Designing a minibinder against an LprI N-terminal domain protein

The target is the lysozyme inhibitor LprI N-terminal domain-containing protein from Cupriavidus sp. USMAA2-4.

Target sequence: MVKVEDQSGRPGVKSKDFTETVEGIDADKNGIRDDIQVYIEETYKSLPQRAGMLQYTRAAENFMLRAKTLDELKEYWPAYAKSADCLKSLFGDGWVKEAGEIQAQMMNTPPRIEAYIETRRMSKNNIWRLYSGDKPCE

Starting binder, the first reference: LFLIMPLSEILKLLKKSKDPSIRSFFAKIDIEEFKKALKDPEFRKIASESIEKEGYTAMFLKKGDDISVALFPNDQ

None of these binders was made or tested; all structures and binding effects are computed predictions.

1. The binder's R44, on helix 4, hydrogen-bonds to the backbone of target N125 and rests against I127. How does R44K affect recognition of the target? Predicted recognition suffers badly, and the design has no reliable docked position. Lysine keeps the charge, so arginine's reach or broad, flat tip probably matters here.

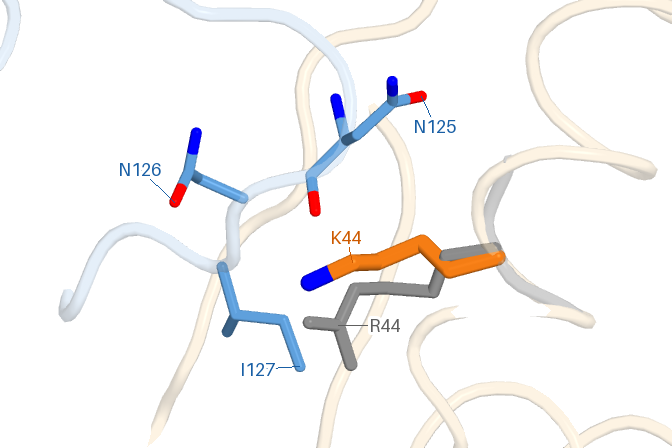
R44K laid onto the reference pose, with the old side chain gray, the new one orange and target N125, N126 and I127 blue. Only one of the repeated predictions is pictured each time, with dashes for its possible hydrogen bonds; the text counts only contacts that most of the models share.

2. What does R44I, replacing the same arginine beside target N125 and I127, mean for engagement? Probably no change in predicted engagement, so the reference stays. Isoleucine gives up the hydrogen bond but lies against both residues, suggesting that nonpolar contact can substitute. Elsewhere, binder K63 gains a salt bridge to target D85, while binder L1 loses its hydrogen bond to target Q103 and binder F2 leaves target W95.

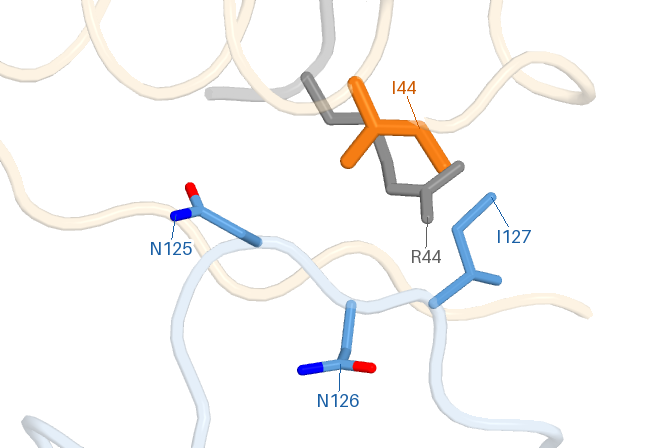
R44I beside target N125, N126 and I127.

3. Binder L61, on strand 2, sits against target W77 and L130. Does L61I make the binder less effective? Yes, far less in the prediction, with no dependable bound arrangement. Isoleucine is equally large but branches nearer the backbone, a shape that may not fit this hydrophobic patch.

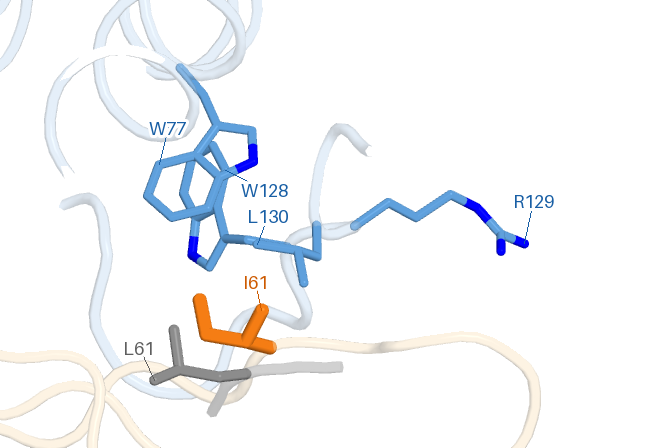
L61I among target W77, W128, R129 and L130.

4. Binder E32, on helix 3, makes no lasting contact with the target. What does E32D do to recognition? Predicted recognition looks essentially the same, and the swap is dropped. The shorter acid also stays clear of the target, which likely explains the indifference.

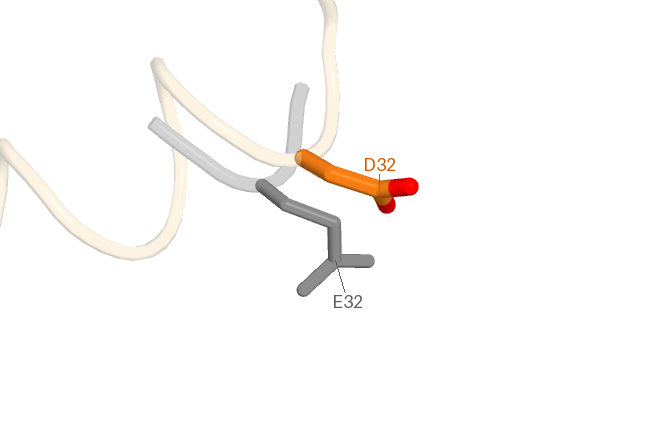
E32D, with no target residue near enough to draw.

5. Binder F72, on strand 3, leans on target R120. What follows for engagement from F72L? Engagement is predicted to be about unchanged, and the reference stands. Leucine still meets R120 and adds a hydrogen bond to it through the backbone, while binder F2 loses target W95. An aromatic ring seems unnecessary here.

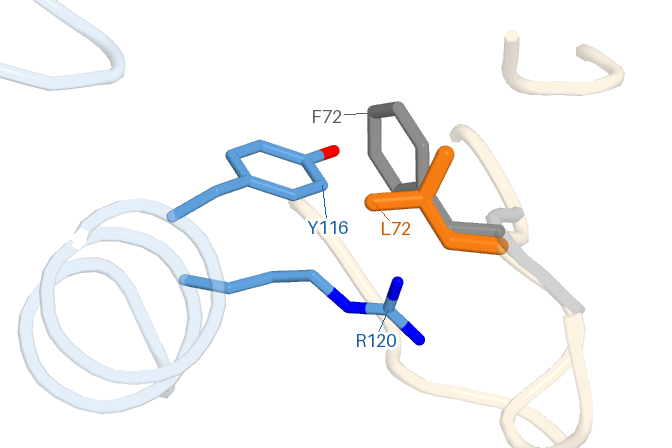
F72L near target Y116 and R120.

6. Binder F2, in the opening loop, touches target W95. Binder K62, on strand 2, contacts target I127, forms backbone hydrogen bonds with W128 and L130, and sits near the like-charged R129. Do F2I and K62Y together make the binder less effective? Yes, predicted binding is much weaker, and no credible complex emerges. A bulky tyrosine might crowd the strand pairing, but the two swaps cannot be separated.

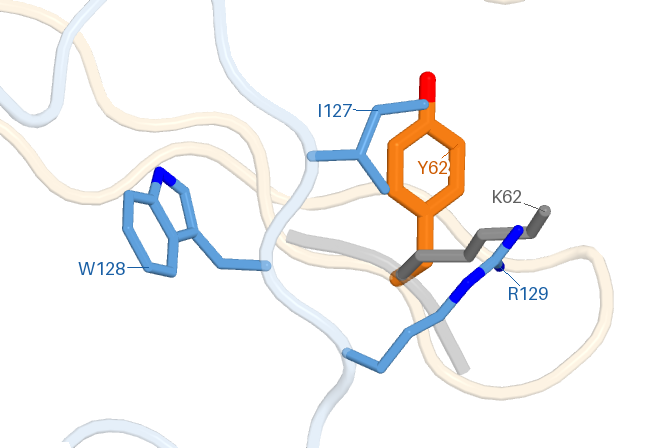
K62Y beside target I127, W128 and R129.

7. Binder L38, on helix 3, only grazes target I127. How does L38I affect recognition? Predicted recognition improves, and this design becomes the reference. I38 has no persistent target contact. Binder R44 now also rests against target N125, while the links from binder L1 to target Q103 and binder F2 to target W95 disappear. These contacts do not clearly explain the gain.

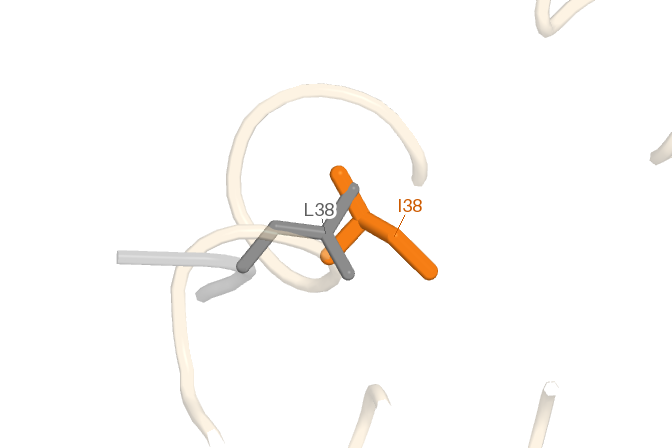
L38I, with no target residue within drawing range.

8. Binder R44 hydrogen-bonds to target N125 and lies against it and I127, which binder I67 on strand 3 brushes. What do R44I and I67A together mean for engagement? Probably much weaker engagement, by the prediction. I44 touches both residues without the hydrogen bond, and A67 loses touch with the target. Binder L3, S48 and T57 gain contacts with target K3, N125 and K124, respectively. R44I was tolerated earlier, so suspicion falls on I67A, perhaps through looser packing within the binder, though the reference has since changed.

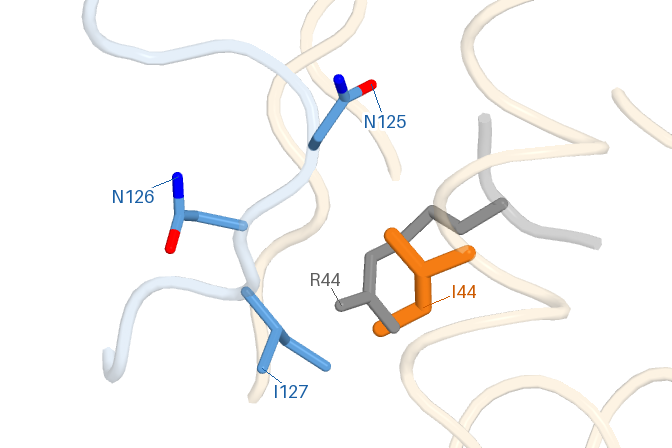
R44I near target N125, N126 and I127.

9. Binder K45, on helix 4, has only slight contact with target N125. Does K45Q make the binder less effective? No, it is predicted to be about equally effective, and K45 stays. Glutamine skims N125 just as lightly, so the charge appears to contribute little.

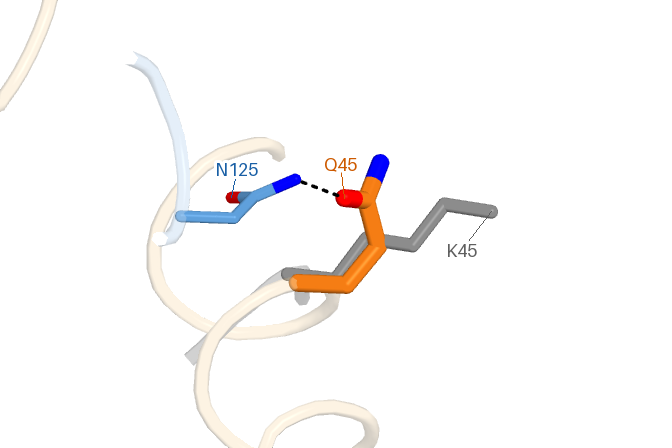
K45Q beside target N125.

10. In the reference carrying I38, binder R44 still holds target N125 and I127. How does R44K affect recognition in this setting? Predicted recognition suffers greatly. Lysine keeps the hydrogen bond and the contact with N125 but loses I127. Both arginine and the once-tolerated isoleucine reach I127, so that contact may matter more than the charge or the bond.

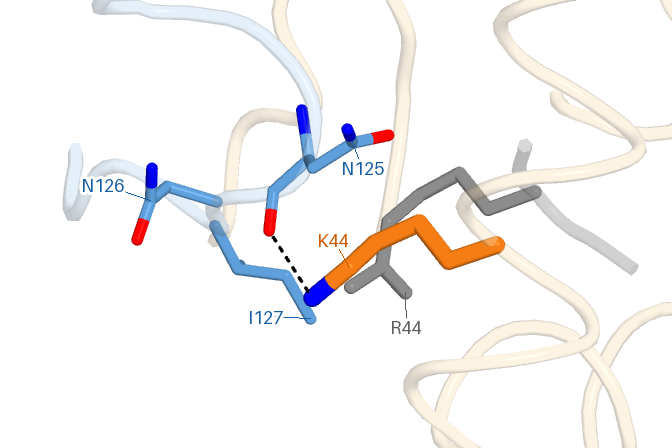
R44K alongside target N125, N126 and I127.

11. Neither binder L3, on strand 1, nor E32, on helix 3, has a regular partner on the target. What follows for engagement from L3K with E32D? Probably no change in modelled engagement, and neither swap is kept. Both positions remain off the interface. Binder F2 regains target W95, with no evident benefit.

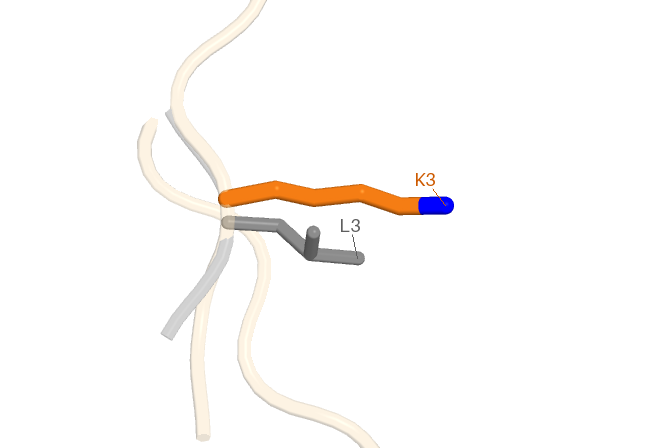
L3K, with no target residue close enough to show.

12. Binder A58, on strand 2, makes no consistent contact with the target. Does A58P make the binder less effective? No, it is predicted to be more effective, and this design becomes the reference. Proline settles against target K124. Binder S48 gains a hydrogen bond to that lysine's backbone, and binder E52 now lies against it too. The ring plausibly gives the lysine's carbon chain a nonpolar surface while stiffening the binder's backbone.

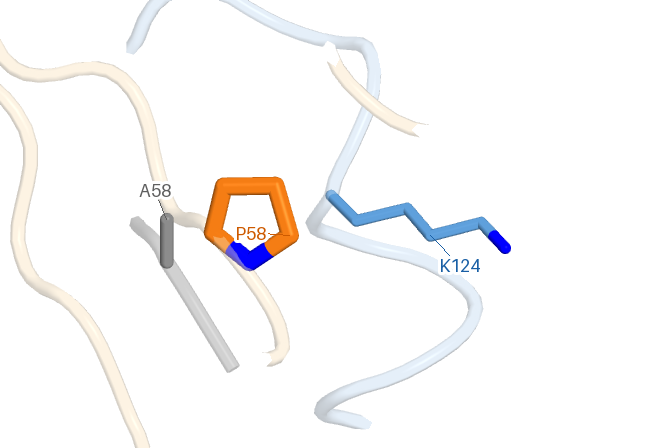
A58P beside target K124.

13. Binder K39, on helix 3, just brushes target I127. What does K39L do to recognition? Predicted recognition looks essentially the same, so the reference is retained. Leucine's contact is equally faint, probably too faint for its hydrophobicity to help.

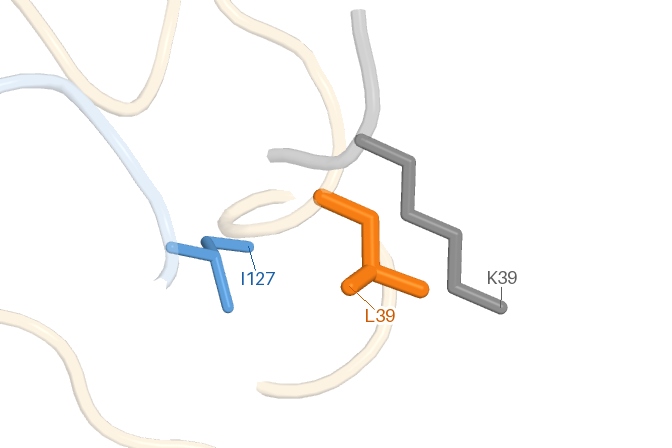
K39L near target I127.

14. Binder P20, on helix 2, lies away from the interface. What does P20E mean for engagement? Little or no change is predicted, and P20 stays. Glutamate finds no partner on the target either, which likely makes its charge unimportant.

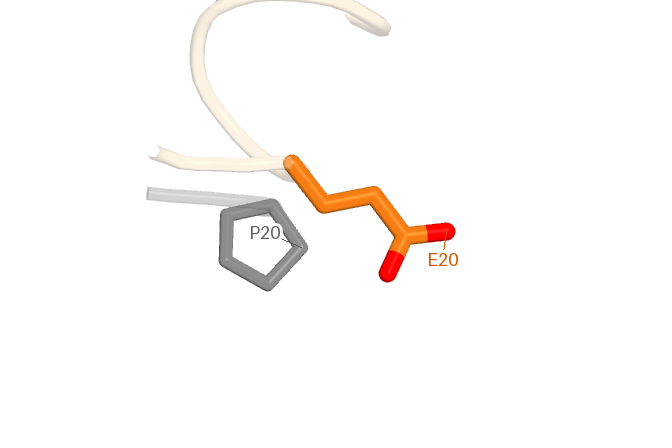
P20E, with no target residue nearby to draw.

15. On strand 2, binder M59 nestles among target F63, W77 and W128, while binder F60 covers target I127 and pairs its backbone with W128. Do M59H and F60S together make the binder less effective? Yes, far less in the prediction, and the design cannot be placed with confidence. Replacing hydrophobic side chains with more polar ones probably undermines this patch, though neither swap can be blamed individually.

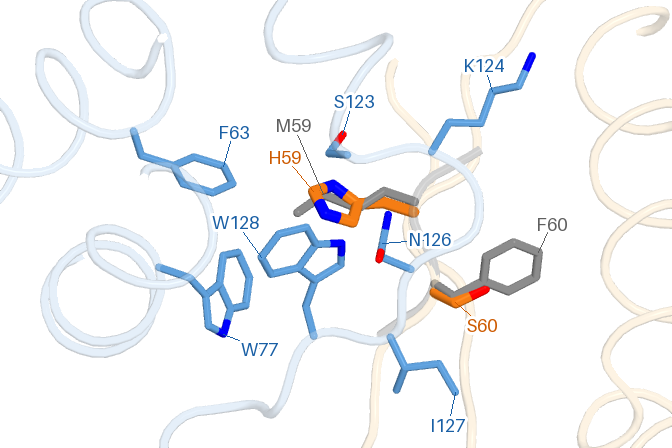
M59H and F60S amid target residues including F63, W77, I127 and W128.

16. Binder K39 skims target I127, while binder K62 touches I127, pairs with the W128 and L130 backbone, and lies near the positive R129. How do K39L and K62M together affect recognition? Predicted recognition improves, and both swaps enter the reference. L39 still only skims I127. M62 keeps the lysine's contacts and also rests against R129. Since K39L alone made no clear difference, K62M is the likely source, presumably by removing repulsion while keeping a long, flexible chain.

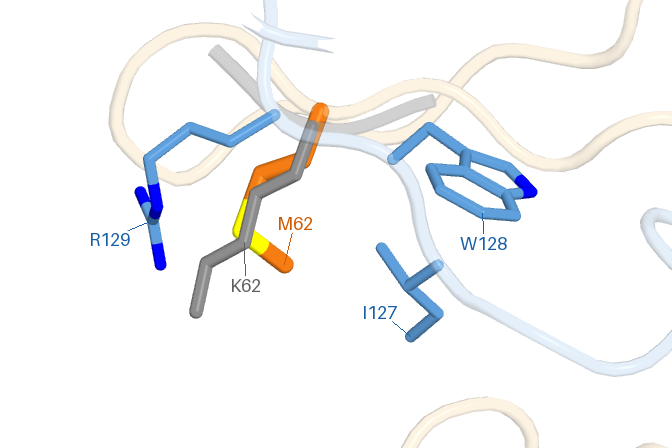
K62M beside target I127, W128 and R129.

17. Binder M62 lies against target I127 and R129 and shares backbone hydrogen bonds with W128 and L130. What follows for engagement from M62V? Probably weaker engagement, in the model, so methionine stays. Valine keeps the same partners, and binder R44 picks up a contact with target N125, so the contacts alone do not explain the loss. The shorter side chain may cover I127 and R129 less fully.

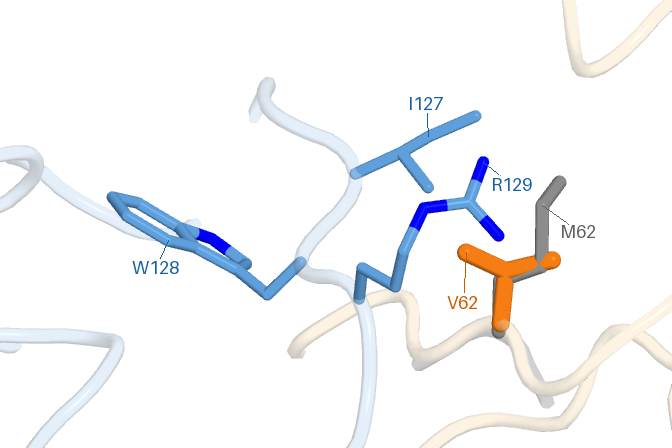
M62V beside target I127, W128 and R129.

18. Binder K12, on helix 1, has no stable contact with the target. Does K12E make the binder less effective? No, it is predicted to be about equally effective, and the reference holds. Glutamate also stays off the interface, probably too distant for the charge reversal to matter.

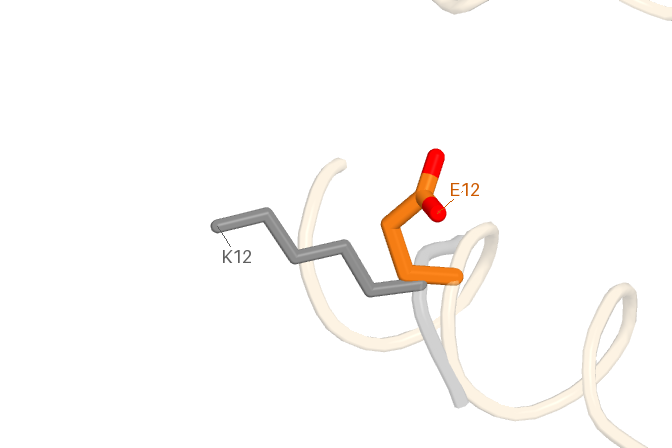
K12E, with no target residue close enough to draw.

19. Binder E52, on helix 4, lies along target K124 and forms a salt bridge with it. How does E52R affect recognition? Predicted recognition suffers severely, leaving no trustworthy bound position, and the swap is rejected. Arginine likely turns an attraction into repulsion beside a positively charged target helix.

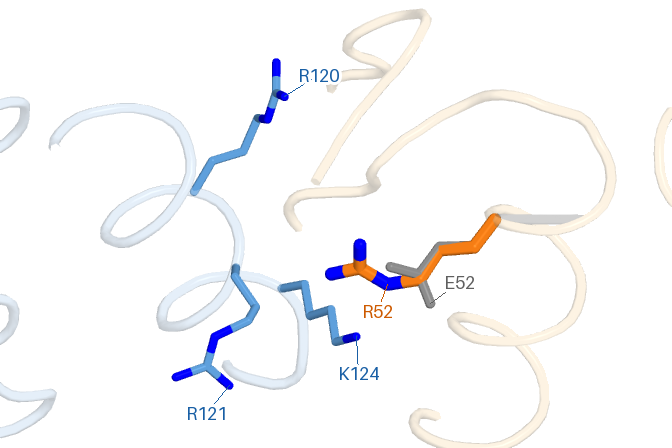
E52R laid onto the reference pose near target R120, R121 and K124.

The best design overall is design 16, carrying L38I, K39L, A58P and K62M. It is predicted to bind far better than the start, with a confidently modelled interface.

Final sequence: LFLIMPLSEILKLLKKSKDPSIRSFFAKIDIEEFKKAILDPEFRKIASESIEKEGYTPMFLMKGDDISVALFPNDQ

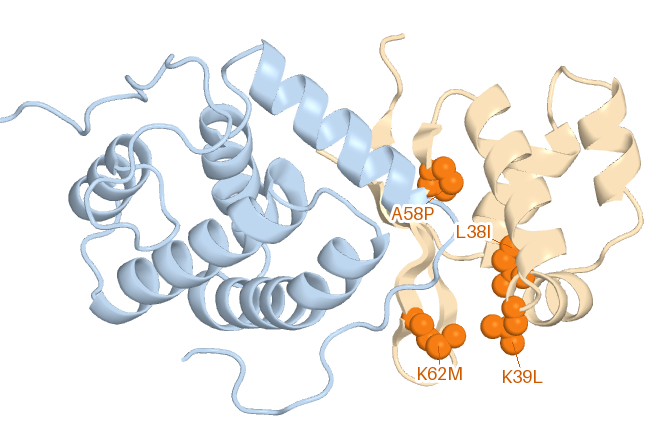
The whole final complex, with the target pale blue, the binder pale orange and the side chains that differ from the start as orange spheres.

For this target, the predictions favor a binder strand that pairs with the backbone of the W128 to L130 loop and presents well-fitting hydrophobic side chains. Binder M59 meets target F63, W77 and W128, binder F60 covers I127, and binder L61 meets L130. Binder position 62 does best with the long, uncharged methionine against target I127 and R129.

Around target K124, they favor binder P58 and the acidic E52, supported by hydrogen bonds from binder S48. Binder position 44 appears to need contact with target I127, with arginine the safest choice. Either phenylalanine or leucine at binder position 72 suits target R120, and isoleucine is favored at 38 for unclear reasons.

The predictions argue against lysine at binder position 44, arginine at 52, isoleucine at 61, valine or lysine at 62, and making 59 and 60 polar together. The pairs F2I with K62Y and R44I with I67A are also disfavored, while the swaps tried at 3, 12, 20, 32 and 45 make little predicted difference.